The starting design is a 120-residue nanobody that sits across helix and strand surfaces of a bacterial DUF503 domain-containing protein. Every structure and binding outcome described here is computed, and none is measured.

Target sequence: MERTMEQGSMVAGLGLIVLHIDGCRSLKEKRAVVKAMIARLRNAFNASVAEVGLNDLHRSAHIGIALVGNDVSVVNARMDQMFNAADQMGQGRVIDTQMEIFTI

Starting design: QLQLVETGGGLVKPGGSLRLSCVVSGFTVSLAYMAWVRQAPGKELEWVSDIKARGGTIYYADSVKGRFTISTDNAKNTLYLQMSSLKPEDTAVYYCARGYSSTSGQYGYWGQGTQVTVSS

Predicted structure:
Amino acid sequence: MERTMEQGSMVAGLGLIVLHIDGCRSLKEKRAVVKAMIARLRNAFNASVAEVGLNDLHRSAHIGIALVGNDVSVVNARMDQMFNAADQMGQGRVIDTQMEIFTI
Amino acid sequence: QLQLVETGGGLVKPGGSLRLSCVVSGFTVSLAYMAWVRQAPGKELEWVSDIKARGGTIYYADSVKGRFTISTDNAKNTLYLQMSSLKPEDTAVYYCARGYSSTSGQYGYWGQGTQVTVSS
Repeated sequence: MERTMEQGSMVAGLGLIVLHIDGCRSLKEKRAVVKAMIARLRNAFNASVAEVGLNDLHRSAHIGIALVGNDVSVVNARMDQMFNAADQMGQGRVIDTQMEIFTI
Repeated sequence: QLQLVETGGGLVKPGGSLRLSCVVSGFTVSLAYMAWVRQAPGKELEWVSDIKARGGTIYYADSVKGRFTISTDNAKNTLYLQMSSLKPEDTAVYYCARGYSSTSGQYGYWGQGTQVTVSS
């Protein structure tokens, strides 16, 4: 594949947060924790955030993040700031994160 | 504030050892894809080792296998590179880097680097 950077200044970032929600006893309780985290992340970072991966486990949730920008290092750093913010909320424990960044 | 700060470089004789440290601020090192990358005088950047978040999958360049060990200390939020059996060819500036793809060795940002010089 040749370089597509003729002006490929559009950068997209995808992030994944895996939460473990200690002591969660129901899907309703899980949805409340997930909803709160999504709202906070959206408000703080003006980013696309949603629960992803259809799973029925009460104590596990996957949250997806999408960012757009024009600089890989800025998108990378912004994603790390969002991961940190999720970890600091304290209602669920972040047990995994993943990230992929693309130039398009 | 996100920062990566490398320390522990220096002058060492062939056969010696050094431990490099990268203190991470603003994110949790054990959840991140992290790497050591080096640049010898007049050479291009060379990937040395990386560690995948969670699960601890570790990879090394062939040139350093068996001599270098990458690790993290979660309590100190620090990435390490333990270097032993050092050779003059290991002389380089060593950078701690934050990867944004777990399989491609692509890095979004890194620290200022620390100089390692192996010379008699």

Residues are numbered sequentially along each chain, not by an antibody scheme. On the target's helical surface, binder R98 in CDR3 forms a salt bridge with target D80, which also contacts binder F27 and accepts a hydrogen bond from binder Y109. Y109 rests against target N76 and A77, and the binder's framework residue L2 also meets A77.

Along the strands, binder L31 lies against target V94 and hydrogen-bonds through its backbone to target T97. Binder R54 contacts target I95, and binder S101 hydrogen-bonds to target E100. Binder Y100 spans the two surfaces, touching target V72, M99 and I101. Each candidate is compared with the baseline, the best design up to that point, and all edits are to the binder.

In the R98->T variant, predicted recognition of the target is far poorer than in the baseline. The candidate cannot be placed reliably on the target. Threonine is short and uncharged, so it cannot reproduce the salt bridge to target D80, which probably accounts for the loss.

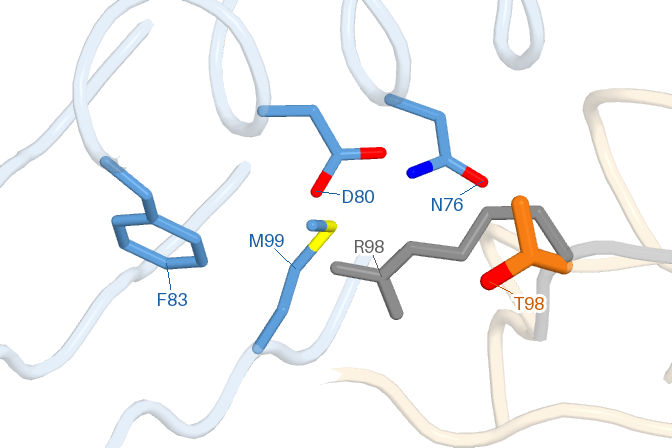
R98->T is shown with target N76, D80, F83 and M99, with the old side chain in gray, the new one in orange and target residues in blue. Only one of the repeated predictions is pictured each time, with dashes for its possible hydrogen bonds; some don't hold up in repeat predictions, and the text doesn't count them.

Following T28->N, the nanobody is predicted to bind the target more strongly. Threonine at this CDR1 position only grazes target D87, whereas asparagine forms a hydrogen bond with it. The amide reaches farther than the threonine hydroxyl, which plausibly brings a donor within range of the carboxylate. N28 becomes part of the baseline.

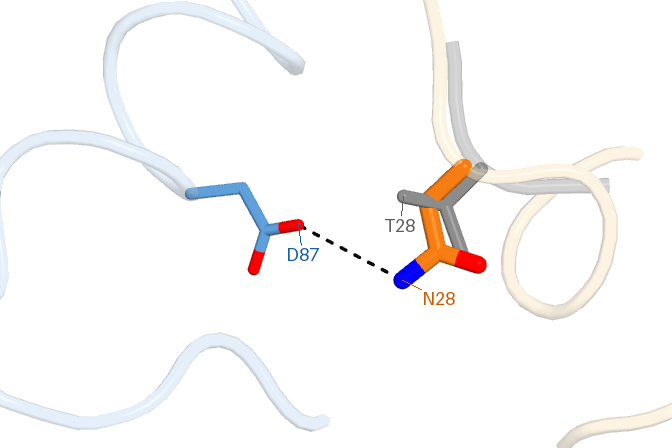
T28->N is shown beside target D87.

R98->K, within CDR3, disfavors modelled binding to the target. Lysine keeps the salt bridge to target D80, lies against that residue and adds a hydrogen bond to target N76. Among the shifts elsewhere, binder L2 loses a contact it has with D80 in the baseline. The penalty is smaller than with threonine, suggesting that positive charge supplies part of what is needed and that arginine's broad guanidinium group fits better.

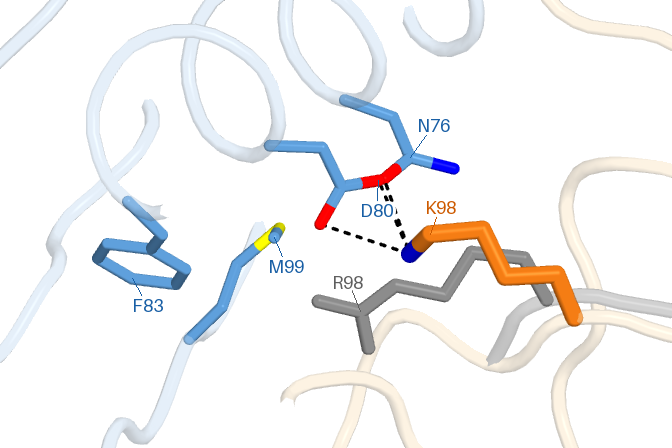
R98->K is shown with target N76, D80, F83 and M99.

Assessed for binding, the L31->E candidate is expected to hold the target far less strongly than the baseline. Leucine in CDR1 lies against target V94 and D96, while the glutamate variant has no dependable bound arrangement. A likely cause is that the edit removes a nonpolar contact and puts a negative charge beside the acidic D96.

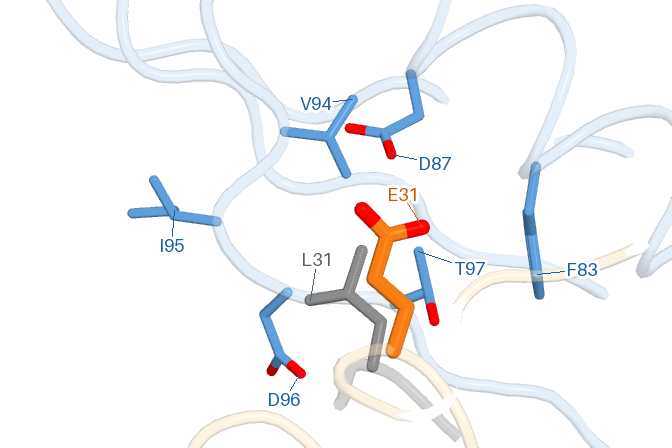
L31->E is shown with target F83, D87 and V94 through T97.

With Y100->H in CDR3, binding to the target drops, per the model. Histidine retains the contacts with target V72 and I101, adds one with target N76 and makes a main-chain hydrogen bond with I101, but it no longer reaches target M99. Binder L2 also leaves target D80. The smaller, more polar ring appears to cover this hydrophobic patch less well.

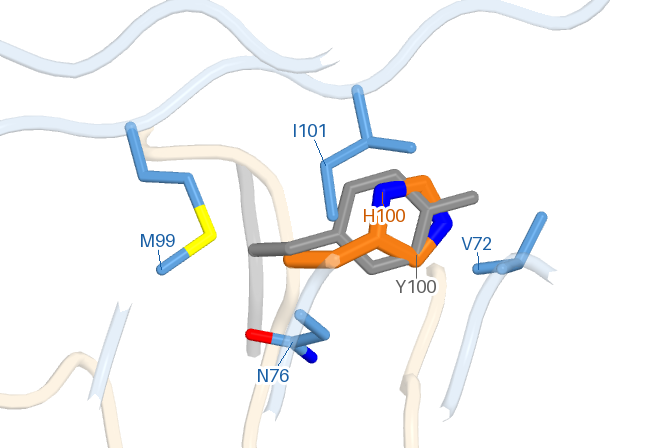
Y100->H is shown among target V72, N76, M99 and I101.

For the Y100->L candidate, the computed result is a loss of binding relative to the baseline. Leucine touches target N76 and I101 but gives up target V72 and M99. Hydrophobicity alone therefore seems insufficient. Both replacements lose M99, consistent with a need for the reach of tyrosine's ring, and Y100 stays.

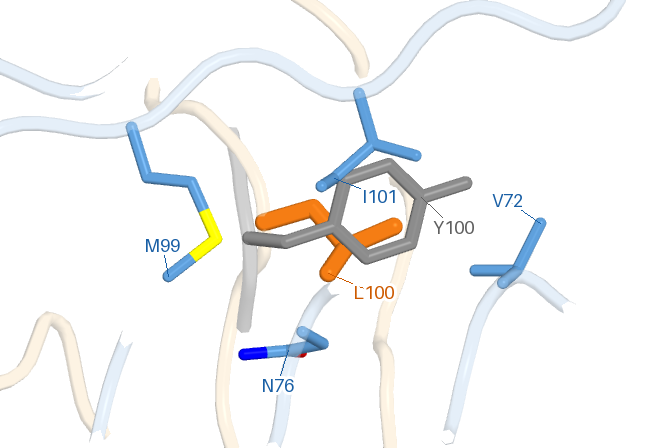
Y100->L is shown among target V72, N76, M99 and I101.

In the G108->I variant, modelled recognition of the target is poorer than in the baseline. The backbone of this CDR3 glycine hydrogen-bonds to target S73 and N76. Isoleucine trades those bonds for packing against target V72, S73 and N76, and binder L2 loses target A77 and D80. Although other contacts form elsewhere, the added bulk may keep the loop backbone from approaching the helix.

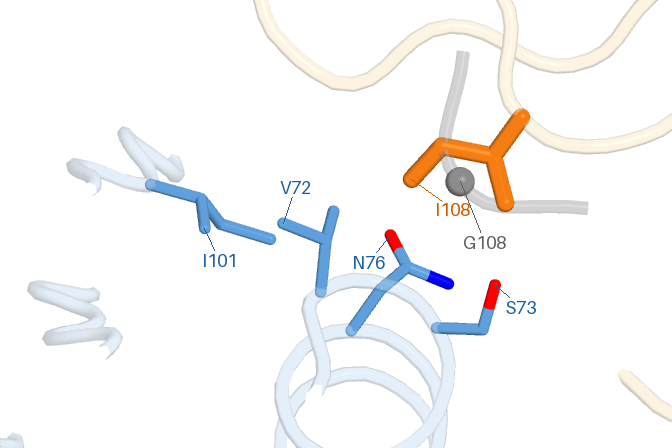
G108->I is shown with target V72, S73, N76 and I101.

Following G108->L, the nanobody is expected to bind more weakly. Leucine rests against target V72 and N76, and the glycine's backbone hydrogen bonds again disappear, as do the contacts of binder L2 with target A77 and D80. Moving the side-chain branch farther from the backbone does not restore the fit, which suggests a problem beyond isoleucine's particular shape.

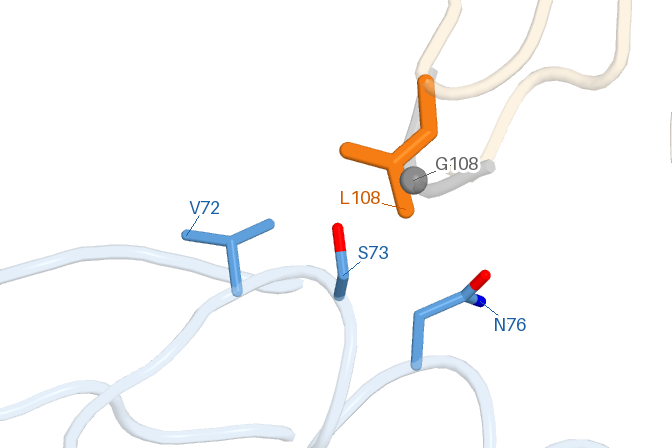
G108->L is shown with target V72, S73 and N76.

F27->E, within CDR1, strongly disfavors predicted binding. Phenylalanine lies against target D80 in the baseline, and with glutamate the prediction settles on no trustworthy complex. Loss of the ring and repulsion from D80 could both contribute, and this candidate does not separate them.

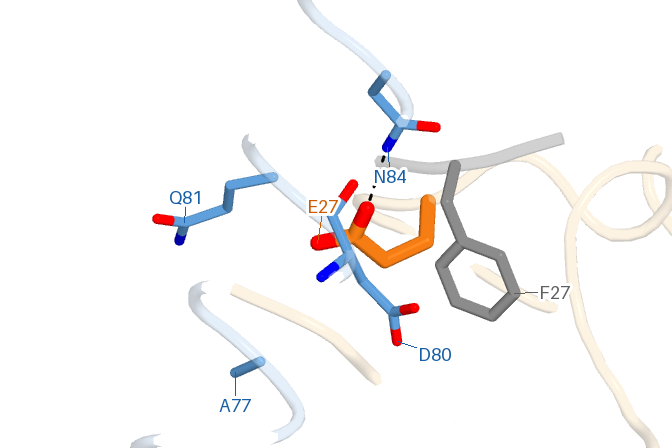
F27->E is shown with target A77, D80, Q81 and N84.

When R98->S is assessed, the candidate is predicted to bind far less strongly than the baseline. As with threonine, its position on the target is unresolved. Neither small hydroxyl side chain can form a salt bridge with target D80, and both fare worse than lysine, supporting the inference that this charge pair anchors the interface.

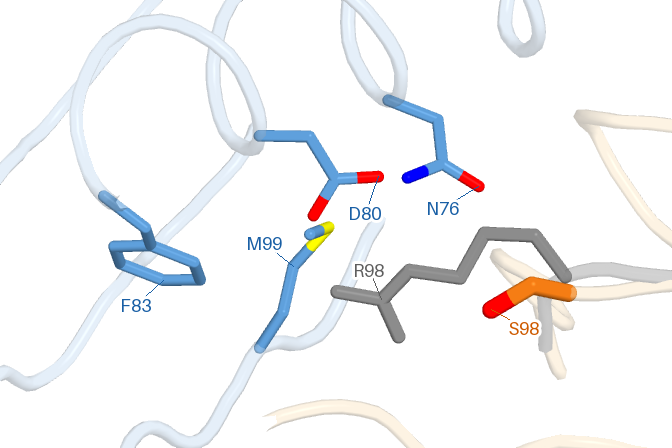
R98->S is shown with target N76, D80, F83 and M99.

With G55->I in CDR2, binding to the target rises, per the model. Glycine has no consistent target contact here, and isoleucine only brushes target D96, while binder R54 loses its packing against target I95. These contacts do not explain the gain. I55 joins N28 in the baseline.

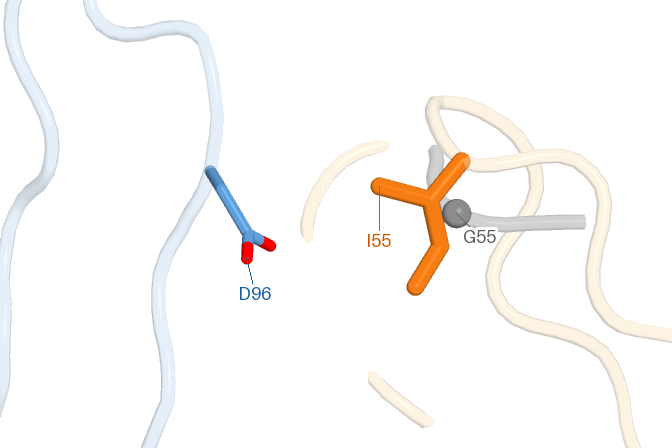
G55->I is shown beside target D96.

Examined for binding, the G108->H candidate shows a large predicted loss relative to the baseline. Histidine contacts and hydrogen-bonds to target N76, but the glycine's backbone bonds to target S73 and N76 are gone. Binder L2 loses target A77 and Q81, and binder G26 loses a backbone hydrogen bond to target N84. New contacts, including a salt bridge from binder R54 to target D87, do not compensate. Changes this widespread suggest that the nanobody shifts to accommodate the ring.

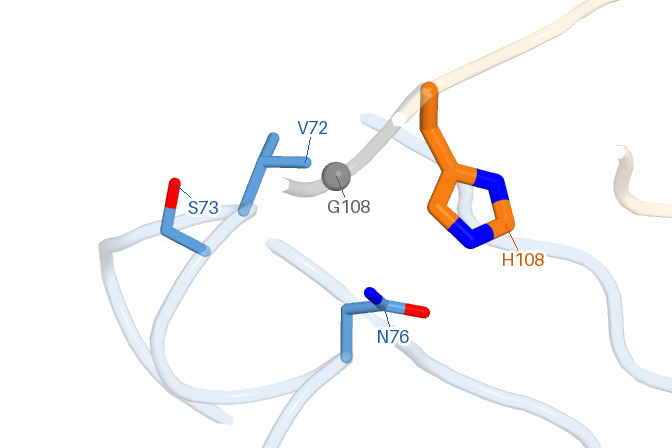
G108->H is shown with target V72, S73 and N76.

In the R54->S variant, predicted recognition of the target is improved over the baseline. Arginine at this CDR2 position hydrogen-bonds to the backbone of target V94, whereas serine sits against target D96 and hydrogen-bonds to it. A short polar side chain may fit this strand more closely and give up less conformational freedom than arginine on binding. S54 is carried forward with N28 and I55.

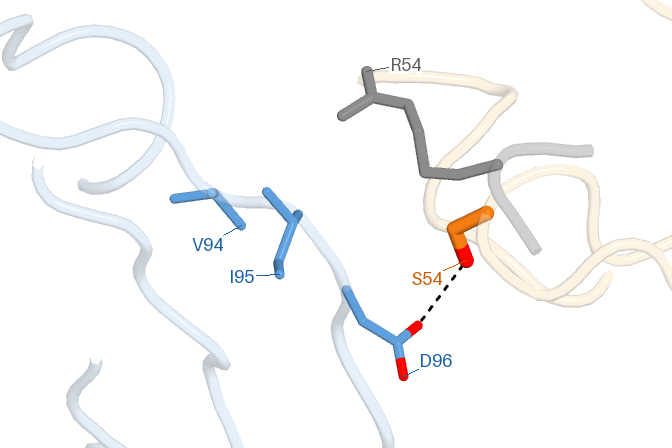
R54->S is shown with target V94, I95 and D96.

Following F27->Y, the nanobody binds more weakly in the model. Tyrosine lies against target D80 just as phenylalanine does, so the contacts leave the loss unexplained. One possibility is that the added hydroxyl is partly buried without a suitable hydrogen-bond partner.

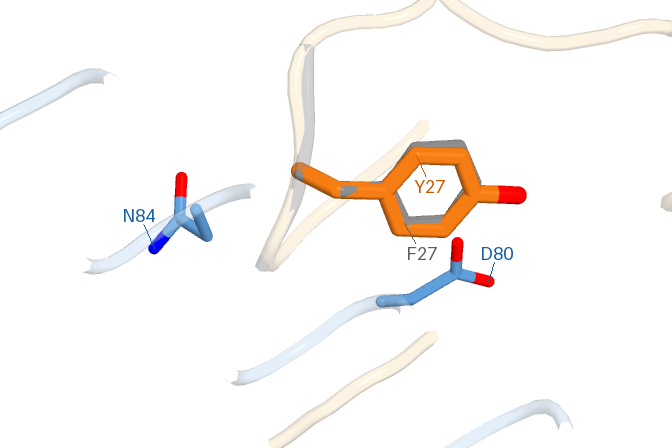
F27->Y is shown with target D80 and N84.

L31->Y, within CDR1, disfavors computed binding to the target. Tyrosine keeps the contacts that leucine now makes with target V94, I95 and D96, and adds a hydrogen bond to the V94 backbone. However, the backbone bond from binder position 31 to target T97 is lost, along with that from binder G26 to target N84. The larger side chain may displace the loop enough to break them.

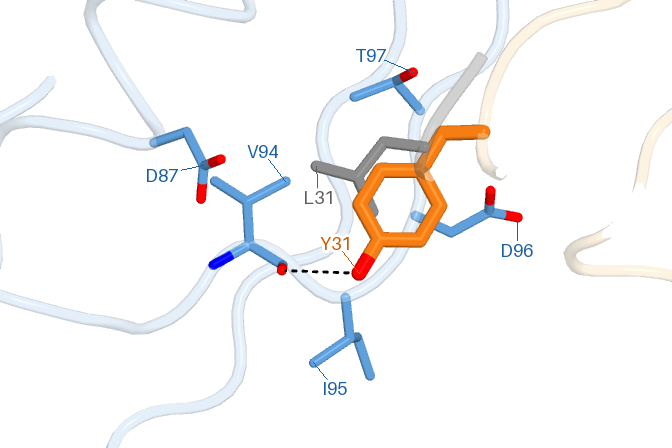
L31->Y is shown with target D87 and V94 through T97.

Assessed against the baseline, the G108->N candidate is expected to bind far less strongly. Glycine's backbone hydrogen-bonds to target S73 in the current baseline, and the asparagine variant yields no reliable placement. Aliphatic, aromatic and polar replacements all fare worse here, which points to limited space or to a backbone conformation that glycine adopts most easily.

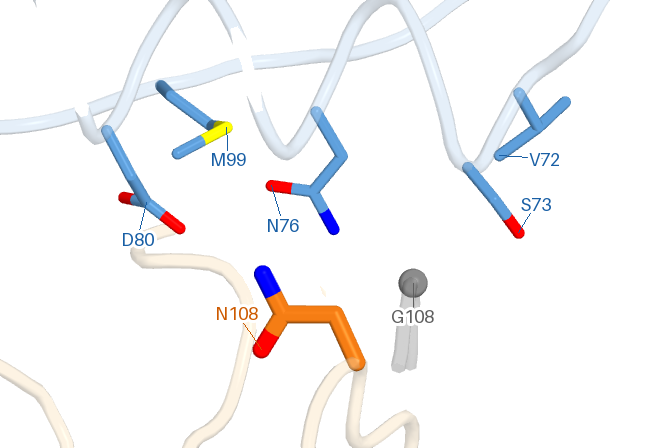
G108->N is shown with target V72, S73, N76, D80 and M99.

With L31->F, modelled binding to the target drops sharply. Phenylalanine still covers target V94, I95 and D96, but the backbone hydrogen bond to target T97 is absent, and binder L2 loses target Q81. Both aromatic replacements thus keep the packing and lose the T97 bond. Tyrosine's additional bond to V94 may be why its penalty is the smaller one.

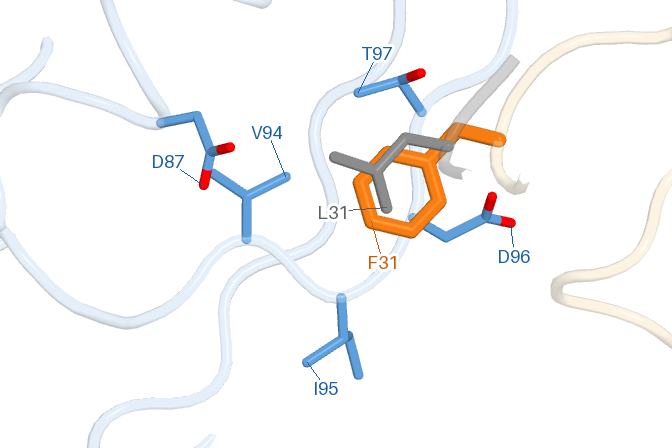
L31->F is shown with target D87 and V94 through T97.

For the K52->Y candidate, the predicted result is a loss of binding relative to the baseline. Lysine in CDR2 forms a salt bridge with target D96 and a hydrogen bond to the backbone of target T97. Tyrosine hydrogen-bonds to both but carries no charge, so the missing salt bridge is the likeliest cause. K52 stays.

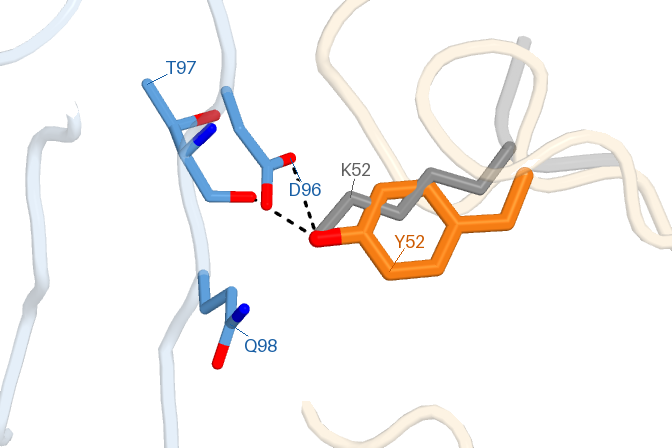
K52->Y is shown with target D96, T97 and Q98.

The best design overall is T28->N/R54->S/G55->I. Its predicted binding ranks far above that of the starting design, although confidence in the modelled interface is only moderate.

Final design: QLQLVETGGGLVKPGGSLRLSCVVSGFNVSLAYMAWVRQAPGKELEWVSDIKASIGTIYYADSVKGRFTISTDNAKNTLYLQMSSLKPEDTAVYYCARGYSSTSGQYGYWGQGTQVTVSS

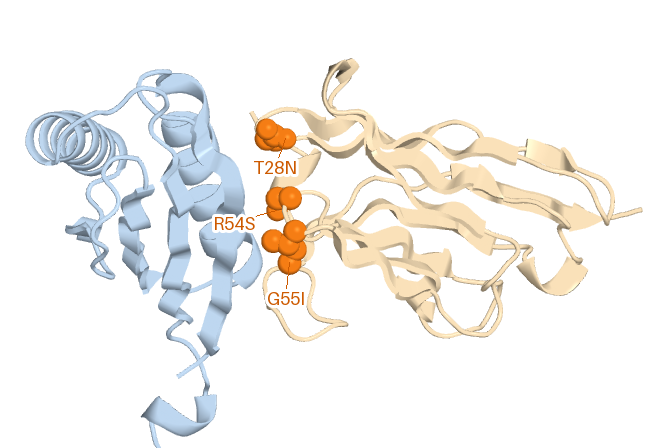
The final complex is shown with the target in pale blue, the binder in pale orange and the side chains that differ from the start as orange spheres.

The predictions favor a binder that complements this target's acidic residues. Target D80 is best served by arginine at binder position 98, with phenylalanine at 27 alongside it. Target D96 pairs with binder lysine 52 and a small hydrogen-bonding serine at 54, and target D87 with binder asparagine 28. Isoleucine at binder position 55 is also favored, for reasons the contacts do not reveal. Binder L2, G26, S101 and Y109 contribute further contacts, but no candidate tests them.

Elsewhere, the predictions favor side chains matched to the available space. Binder position 100 prefers tyrosine, which spans target V72, M99 and I101. Binder position 31 prefers leucine, which meets the strand while preserving the backbone bond to target T97, and position 108 prefers glycine, whose backbone lies close to the helix. The changes predicted to be most worth avoiding are acidic residues at binder positions 27 and 31, small neutral residues at 98, aromatic rings at 31 and added bulk at 108. In these models, extra side-chain contact generally does not repay the loss of a salt bridge or a backbone hydrogen bond at those positions.